Mutating a nanobody against a Photobacterium DUF3718 protein

The surface this nanobody covered on its target, a DUF3718 domain-containing protein from Photobacterium, was made of helices rich in acidic residues and a loop bearing hydrophobic side chains. All structures here were computed, and every change in binding reflects how a structure prediction model rated that variant's interface, with nothing measured.

Target sequence: MKRWVAICLLAVLGTANASFAEDKAAYEDCVLQHVSLAENGTAANLMTNACHRLYIDNFMLSEKDQSYFQCLLEYLPPSKSTPVAMRIKSTCNSKHRSLFN

Starting nanobody: QVQLQESGGGLVQAGGSLRLSCAASGTISSNPHMGWYRQAPGKERELVAGINSGGTTIYADSVKGRFTISRDNAKNTVYLQMNSLKPEDTAVYYCAVQARPPGSLSPRENYWGQGTQVTVSS

The predicted pose of the binder on its target:
């Protein structure tokens, strides 16, 4: 009786946990693949936020926003200073989130 | 591939109600985020309502209190109950699904339905 009830309760809770676990795993993979390559603290922080927005806080994320964050992950790794990282950030923003692009 | 089947659009008088449905089929690796967008002629497509995999909802300010989004996870179906309709609500309504291909760790992708016309006459 107790084992049967516990199995049923875990199955119900497992559905919600499975969805969160998939998003968390994708986020962790993003950090290991991209943030590990950062050579600057500002770049690492921007890339960590990009991973979080793409995989965790992604509800109703627009295609323009997705492209912006992917641009950050692609171009930030070689940046060696905050001014360079911030220039890359503004360039990715202009390229992907402009009304005219 | 994910396929979206929308239904429930049509012509209704102002103050009336409609209920839109959208069923998602195909292979999906996680509970999708689901939503409704609309596009009036000459305007950009805009978010109307969204519901995430955990049931959290969001609404455009213009529809709050009049529209209700809900989902049936077992059927991968999202609903939009539209009450107190106004002529300004006239648009093509699109179902949207944000989901990942099976076995993928890529970002969620947007999948769109073909659209269903909602026309609100005065």
């Amino acid at each position: 009786m107790k084992r049967w009830v516990a199995i049923c309760l875990l199955a119900v809770l497992g559905t919600a946990n499975a969805s969160f676990a998939e998003d968390k795993a994708a986020y962790e993979d993003c950090v290991l693949q991209h943030v590990s390559l950062a050579e600057n603290g500002t770049a690492a922080n921007l890339m960590t936020n990009a991973c979080h927005r793409l995989y965790i806080d992604n509800f109703m994320l627009s295609e323009k926003d997705q492209s912006y964050f992917q641009c950050l992950l692609e171009y930030l790794p070689p940046s060696k200073s905050t001014p360079v990282a911030m220039r890359i950030k503004s360039t990715c923003n202009s390229k992907h989130r402009s009304l005219f692009n | 591939q994910v396929q979206l089947q929308e239904s429930g659009g049509g012509l209704v008088q102002a103050g009336g109600s409609l209920r839109l449905s959208c069923a998602a089929s195909g292979t999906i690796s996680s509970n999708p985020h689901m939503g409704w967008y609309r596009q009036a002629p000459g305007k950009e497509r805009e978010l109307v309502a969204g519901i995430n995999s955990g049931g959290t909802t969001i609404y455009a300010d213009s529809v709050k209190g009049r529209f209700t989004i809900s989902r049936d996870n077992a059927k991968n179906t999202v609903y939009l109950q539209m009450n107190s309709l106004k002529p300004e609500d006239t648009a093509v309504y699109y179902c949207a699904v944000q989901a990942r291909p099976p076995g993928s760790l890529s970002p969620r992708e947007n999948y769109w339905g073909q659209g269903t016309q909602v026309t609100v006459s005065s």

Numbering runs sequentially along each chain and follows no antibody scheme. At the start, the target's loop residues F59 and M60 lay against the nanobody's H33 in CDR1, N52 and I58 in CDR2, Q98 in CDR3, and framework residues Y37 and L47. In CDR3, R100 and R108 formed salt bridges with the target's D23, while L105 and P107 rested on the helices. Each design was built on and compared with the template, meaning the best sequence up to that point.

The first design combined S29Y in CDR1 with S53T in CDR2, and predicted affinity stayed about the same. S29 had only brushed the target's E22, and the tyrosine found no lasting partner. Position 53 grazed the target's S19 with either side chain.

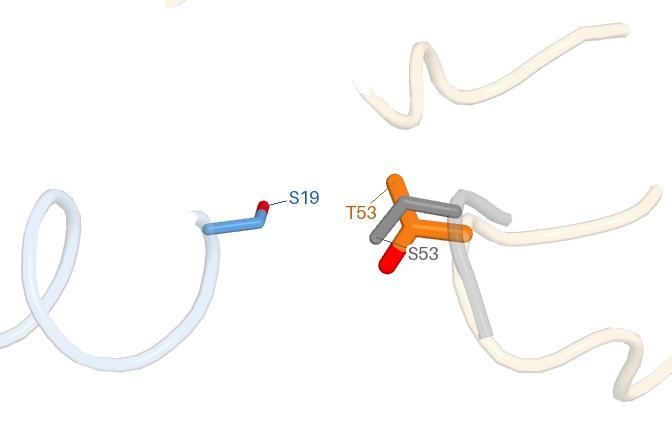
S53T near the target's S19, with the old side chain in gray, the new one in orange and target residues in blue, as in all the close-ups. The close-ups each come from a single predicted structure, whose polar contacts are dashed; the text follows the consensus of the predictions, so the two can differ.

With S29D and the CDR2 mutation G50D, the modelled interaction got weaker. G50 had sat at the edge of the target's F59 and M60, and the variant could not be placed reliably. Either aspartate might have been responsible, since one would approach the target's acidic E22 and the other a hydrophobic patch.

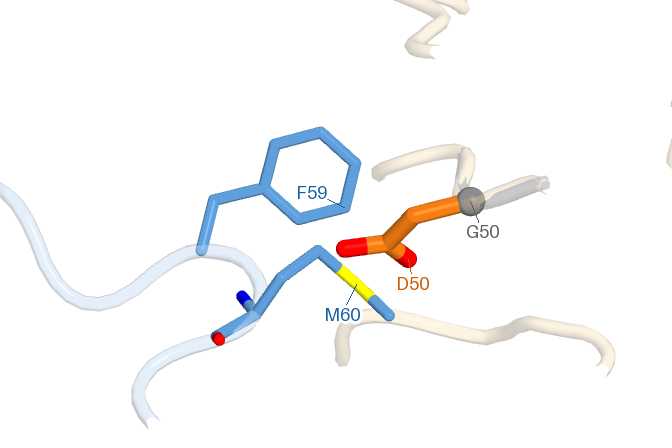
G50D beside the target's F59 and M60, with the variant overlaid on the template's pose.

S30Y and G35E, both in CDR1, underperformed in silico. S30 had no regular partner on the target, while G35 lay just within reach of its M60. The binding mode became uncertain, so there were no new contacts to read, though a charge next to that methionine was a plausible liability.

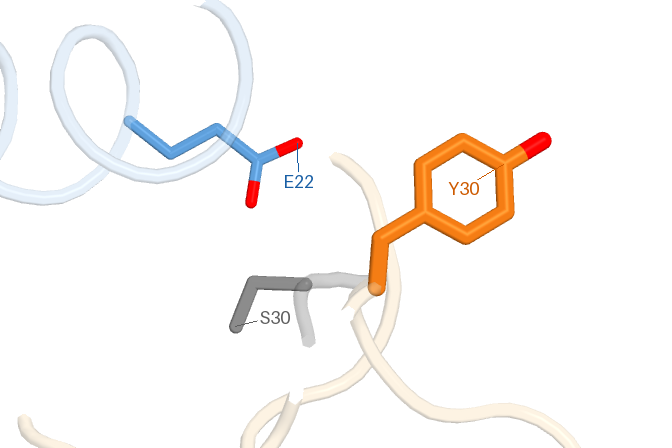
S30Y and the target's E22, with the variant superimposed on the template's pose.

Pairing I51L in CDR2 with S106T in CDR3 made no real difference to predicted binding. Before and after these conservative swaps, the two positions only skimmed the target's F59 and Y55, respectively.

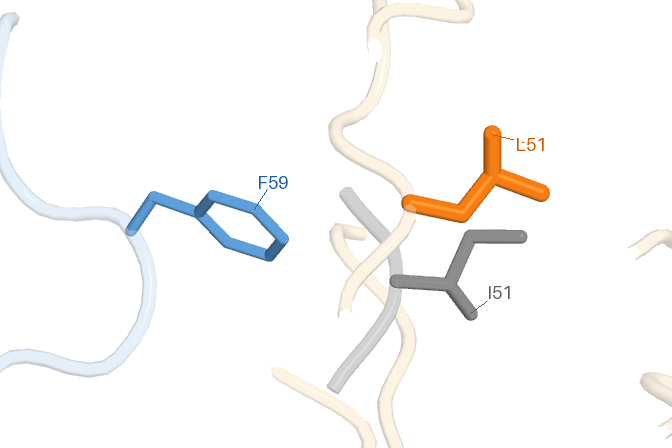
I51L next to the target's F59.

G50Y on its own was expected to give a weaker binder, and the model no longer settled on a pose. An aromatic ring might seem a good match for the target's F59 and M60, but the glycine probably left them room that a tyrosine would fill.

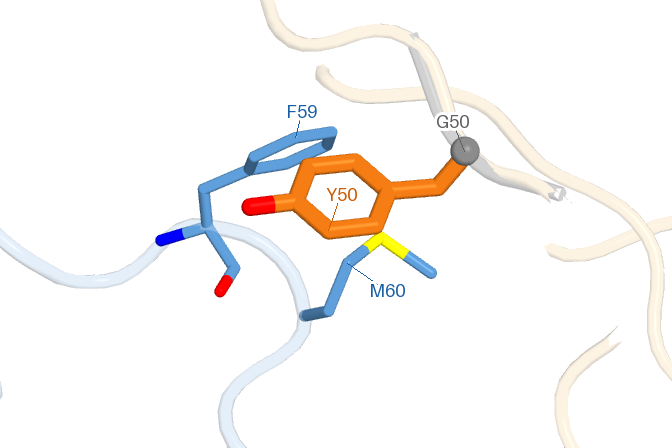
G50Y with the target's F59 and M60, the variant laid over the template's pose.

Two CDR3 mutations, S106E and N110Y, greatly increased predicted affinity, and this design became the template. E106 stayed as marginal to the target's Y55 as the serine had been. N110 had hardly reached the target's L61 and E63, whereas Y110 hydrogen bonded to the L61 backbone and lay along L61, S62, E63 and Q66. That made the tyrosine, with its broad ring and polar tip, the likelier contributor, although it was not tested alone. The nanobody's Q98 and R108 also gained hydrogen bonds to the target's N58, and L105 gained one to Y55. Meanwhile Y37 lost contact with the target's M60, and Q98 lost its bond to L61.

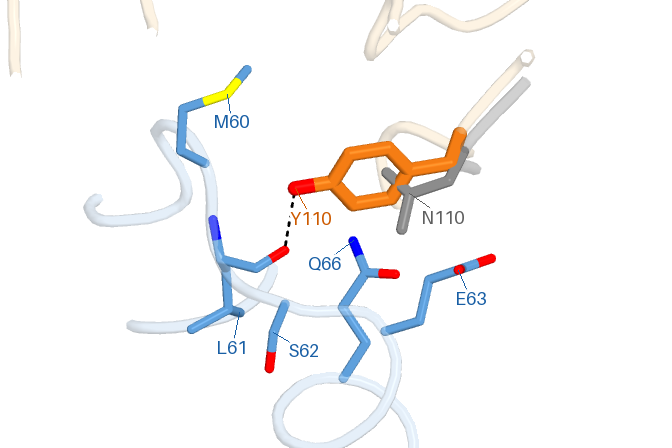
N110Y among the target's M60, L61, S62, E63 and Q66.

The design carrying S30T and G50S underperformed the new template in silico. Both positions made fuller contact, T30 with the target's S19 and E22, and S50 with F59 and M60. However, the nanobody lost a salt bridge from framework E44 to the target's K64, along with the Q98 contact with M60 and the R108 bond to N58. Even a serine at 50 may have nudged the target loop out of place.

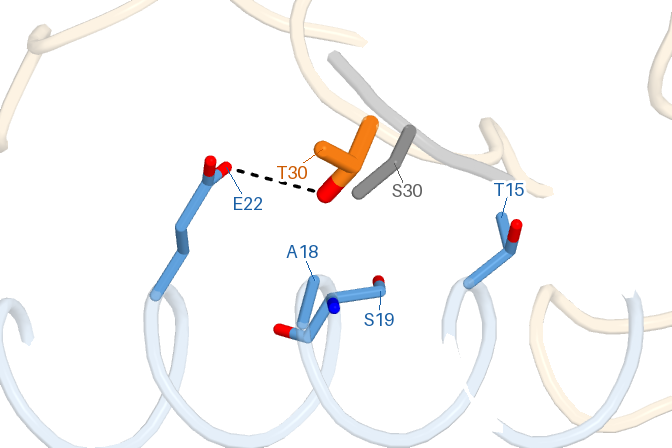
S30T facing the target's T15, A18, S19 and E22.

Predicted affinity held level with N31E in CDR1 and I58M in CDR2. E31 turned a glancing contact with the target's S19 into a closer one with a hydrogen bond to its backbone, and M58 covered F59 and M60 as the isoleucine had. Losing the R108 bond to the target's N58 and the Y110 contact with Q66 may have offset any gain.

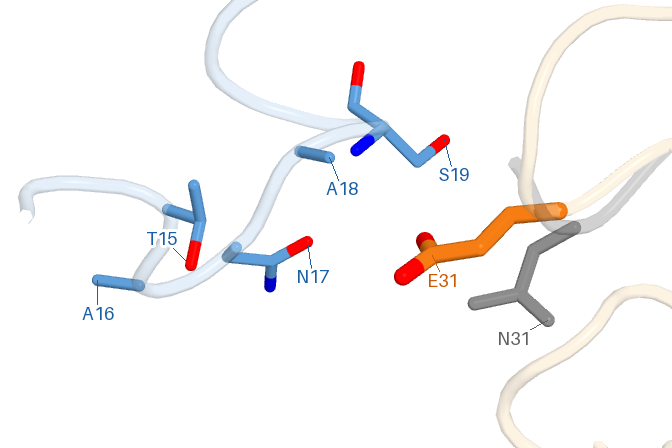
N31E alongside target residues T15 through S19.

G35M together with I51Y weakened the modelled interaction. Unlike the glycine, M35 pressed against the target's F59 and M60, while position 51 remained peripheral to F59. The same E44, Q98 and R108 contacts disappeared as in the design containing G50S, suggesting that added bulk around this loop cost interactions elsewhere.

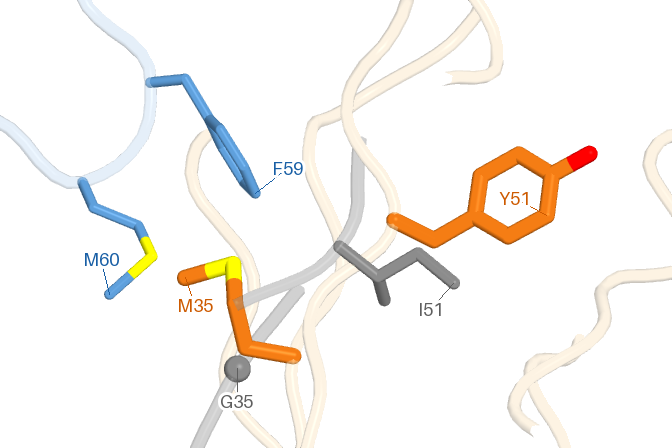
G35M and I51Y near the target's F59 and M60.

R108Y in CDR3 performed about as well as the template in silico. The arginine's salt bridge to the target's D23 and hydrogen bond to N58 gave way to a tyrosine that hydrogen bonded to D23 and leaned on both residues. The backbone bond to the target's Q66 survived. The nanobody's N31 picked up a bond to D23, and I58 slipped off M60. A positive charge was apparently dispensable here when another donor served the aspartate.

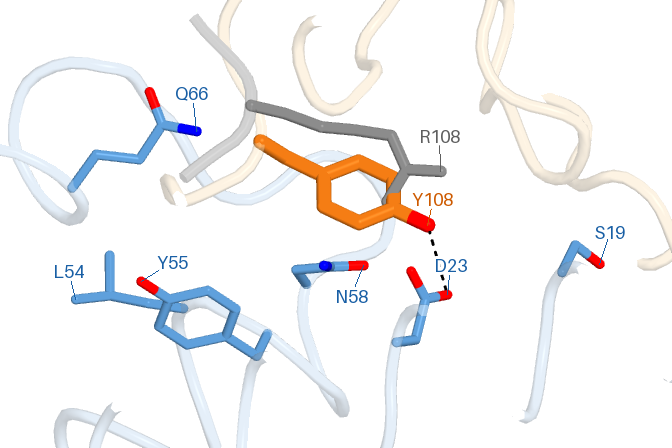
R108Y surrounded by the target's S19, D23, L54, Y55, N58 and Q66.

The single mutation G50E sharply decreased predicted affinity and left no dependable pose. A carboxylate would be costly to bury against the target's F59 and M60. Since aspartate, tyrosine and serine had also appeared here in designs predicted to be weaker, lack of space was the simplest shared explanation.

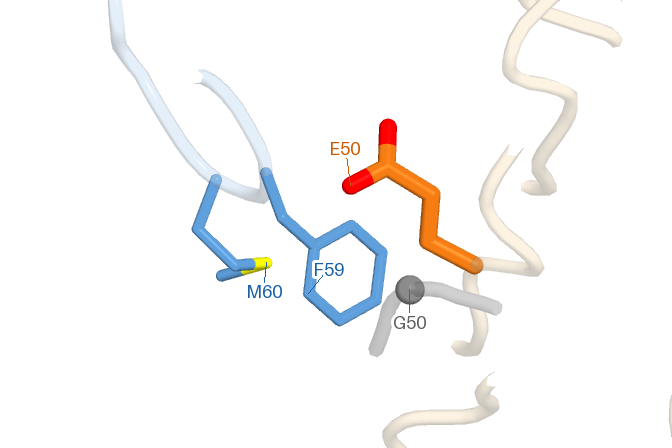
G50E next to the target's F59 and M60.

With Q98V in CDR3, the modelled interaction got stronger, and the mutation joined the template. The glutamine had hydrogen bonded to the backbone of the target's N58 and M60, and the valine kept only the nonpolar contact with M60. The nanobody's H33 also lost its bond to N58, but Y37 returned to M60 and N31 settled against S19. A compact hydrophobic neighbor seemed to suit the methionine well enough to outweigh the lost bonds.

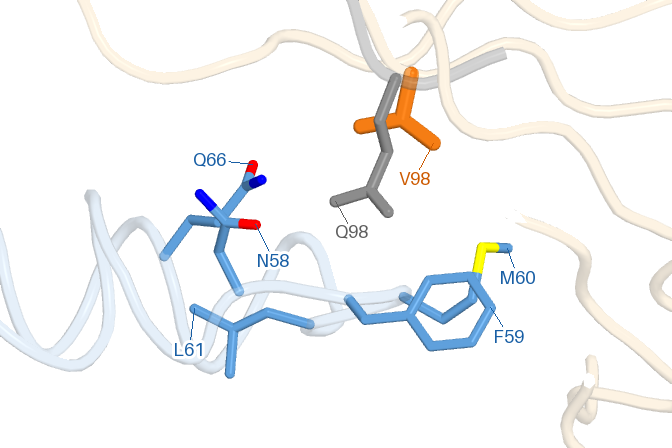
Q98V with the target's N58, F59, M60, L61 and Q66.

T56P in CDR2 plus Y110F was expected to make a much weaker binder, and its placement on the target was unclear. T56 had been at the fringe of the target's F59. Phenylalanine lacks the hydroxyl that probably bonded Y110 to the target's L61 backbone, but proline could also have distorted CDR2, so the cause stayed open.

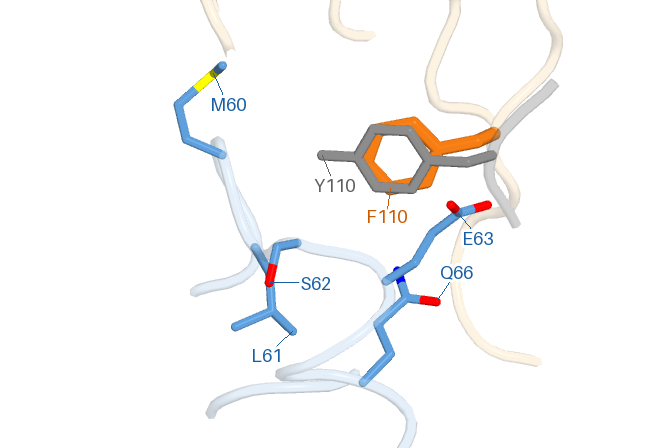
Y110F beside target residues M60 through E63 and Q66.

Putting isoleucine at two CDR3 positions, V98I and G103I, lowered predicted affinity steeply. V98 had touched the target's M60, G103 had no consistent contact, and the variant gave no trustworthy pose. The extra carbon at 98 may have crowded M60, or the loop may have needed glycine's flexibility.

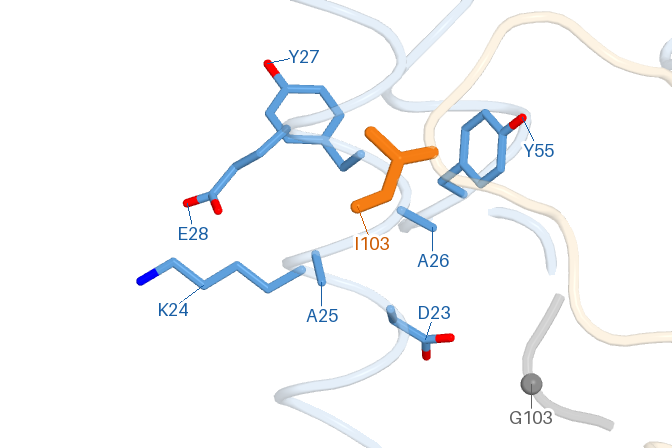
G103I near target residues D23 through E28 and Y55, with the variant overlaid on the template's pose.

N31Y with the CDR3 mutation E109K outperformed the template in silico, and both were carried forward. N31 had contacted and hydrogen bonded to the target's S19, whereas Y31 spread along the helix over T15, A18, S19 and E22. Position 109 made no stable contact either way, but the nanobody's R100 gained a salt bridge to E22. The wider ring contact and a more positive charge near an acidic surface could each have helped.

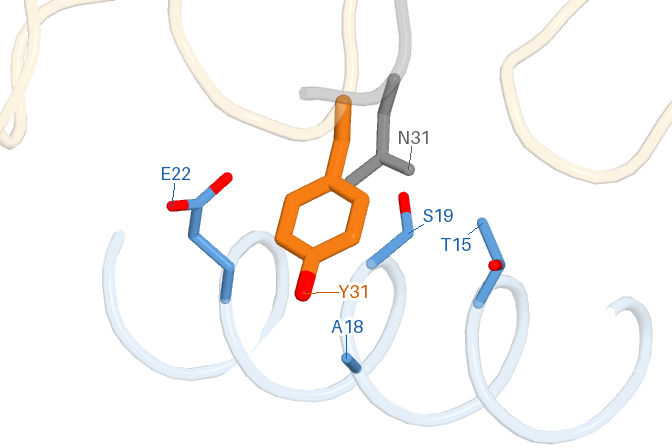
N31Y against the target's T15, A18, S19 and E22.

Y110H alone made the modelled interaction far weaker. The histidine touched only the target's E63, giving up the L61 backbone bond and the contacts with L61 and Q66. Framework residues let go too, Y37 from the target's M60 and W112 from E63. The shorter ring presumably could not span the site as tyrosine did.

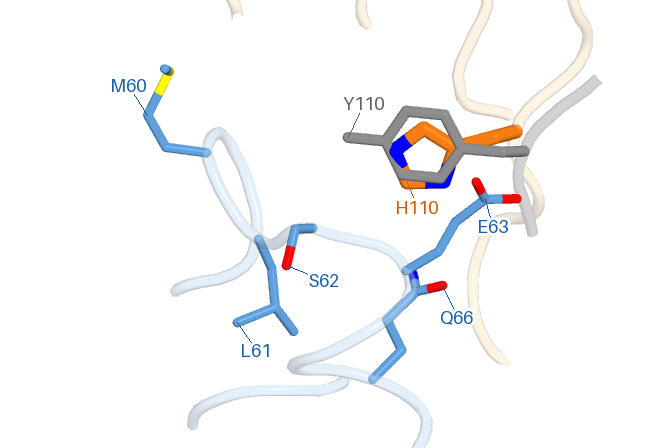
Y110H with the target's M60, L61, S62, E63 and Q66.

For T57D in CDR2 combined with Y110N, predicted affinity fell a long way and the pose became unreliable. T57 had only skirted the target's F59, while Y110 had engaged L61, E63 and Q66. Returning to asparagine probably forfeited those contacts, although the aspartate may have added to the loss.

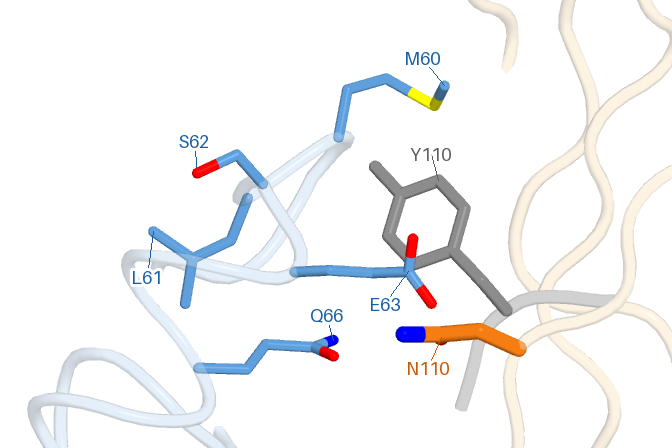
Y110N near the target's M60, L61, S62, E63 and Q66, with the variant superimposed on the template's pose.

The best design overall carried N31Y, Q98V, S106E, E109K and N110Y. It had a confidently modelled interface and was expected to be a much stronger binder than the starting nanobody.

Final nanobody: QVQLQESGGGLVQAGGSLRLSCAASGTISSYPHMGWYRQAPGKERELVAGINSGGTTIYADSVKGRFTISRDNAKNTVYLQMNSLKPEDTAVYYCAVVARPPGSLEPRKYYWGQGTQVTVSS

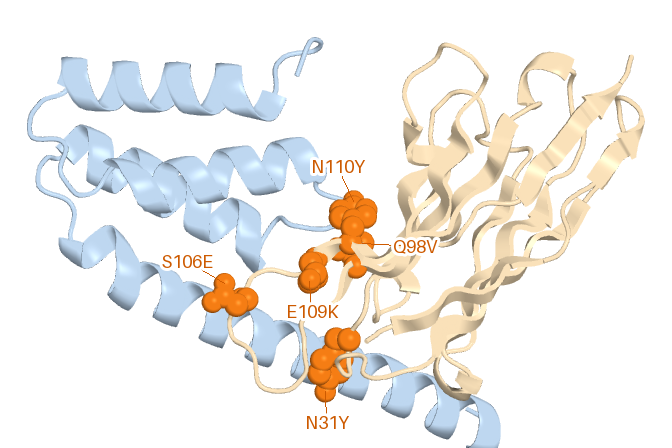
The whole final complex, with the target in pale blue, the nanobody in pale orange and side chains that differ from the start as orange spheres.

The predictions favored a close, largely nonpolar fit around the target's F59 and M60, supplied by the nanobody's H33, Y37, L47, N52, I58 and a compact valine at 98. They favored tyrosine at 110, long enough to bond to the target's L61 backbone while covering E63 and Q66. The acidic E22 and D23 were met by arginine at 100 and a hydrogen bond donor at 108, either arginine or tyrosine. L105 and P107 covered the target's A26, D29, L54 and Y55, and framework E44 and W112 engaged its K64 and E63. Tyrosine at 31 and lysine at 109 were favored as a pair.

The changes the predictions argued against were replacing Y110 and putting a side chain at G50, above all glutamate. Keeping G35 also looked prudent, though it was only ever mutated alongside another position.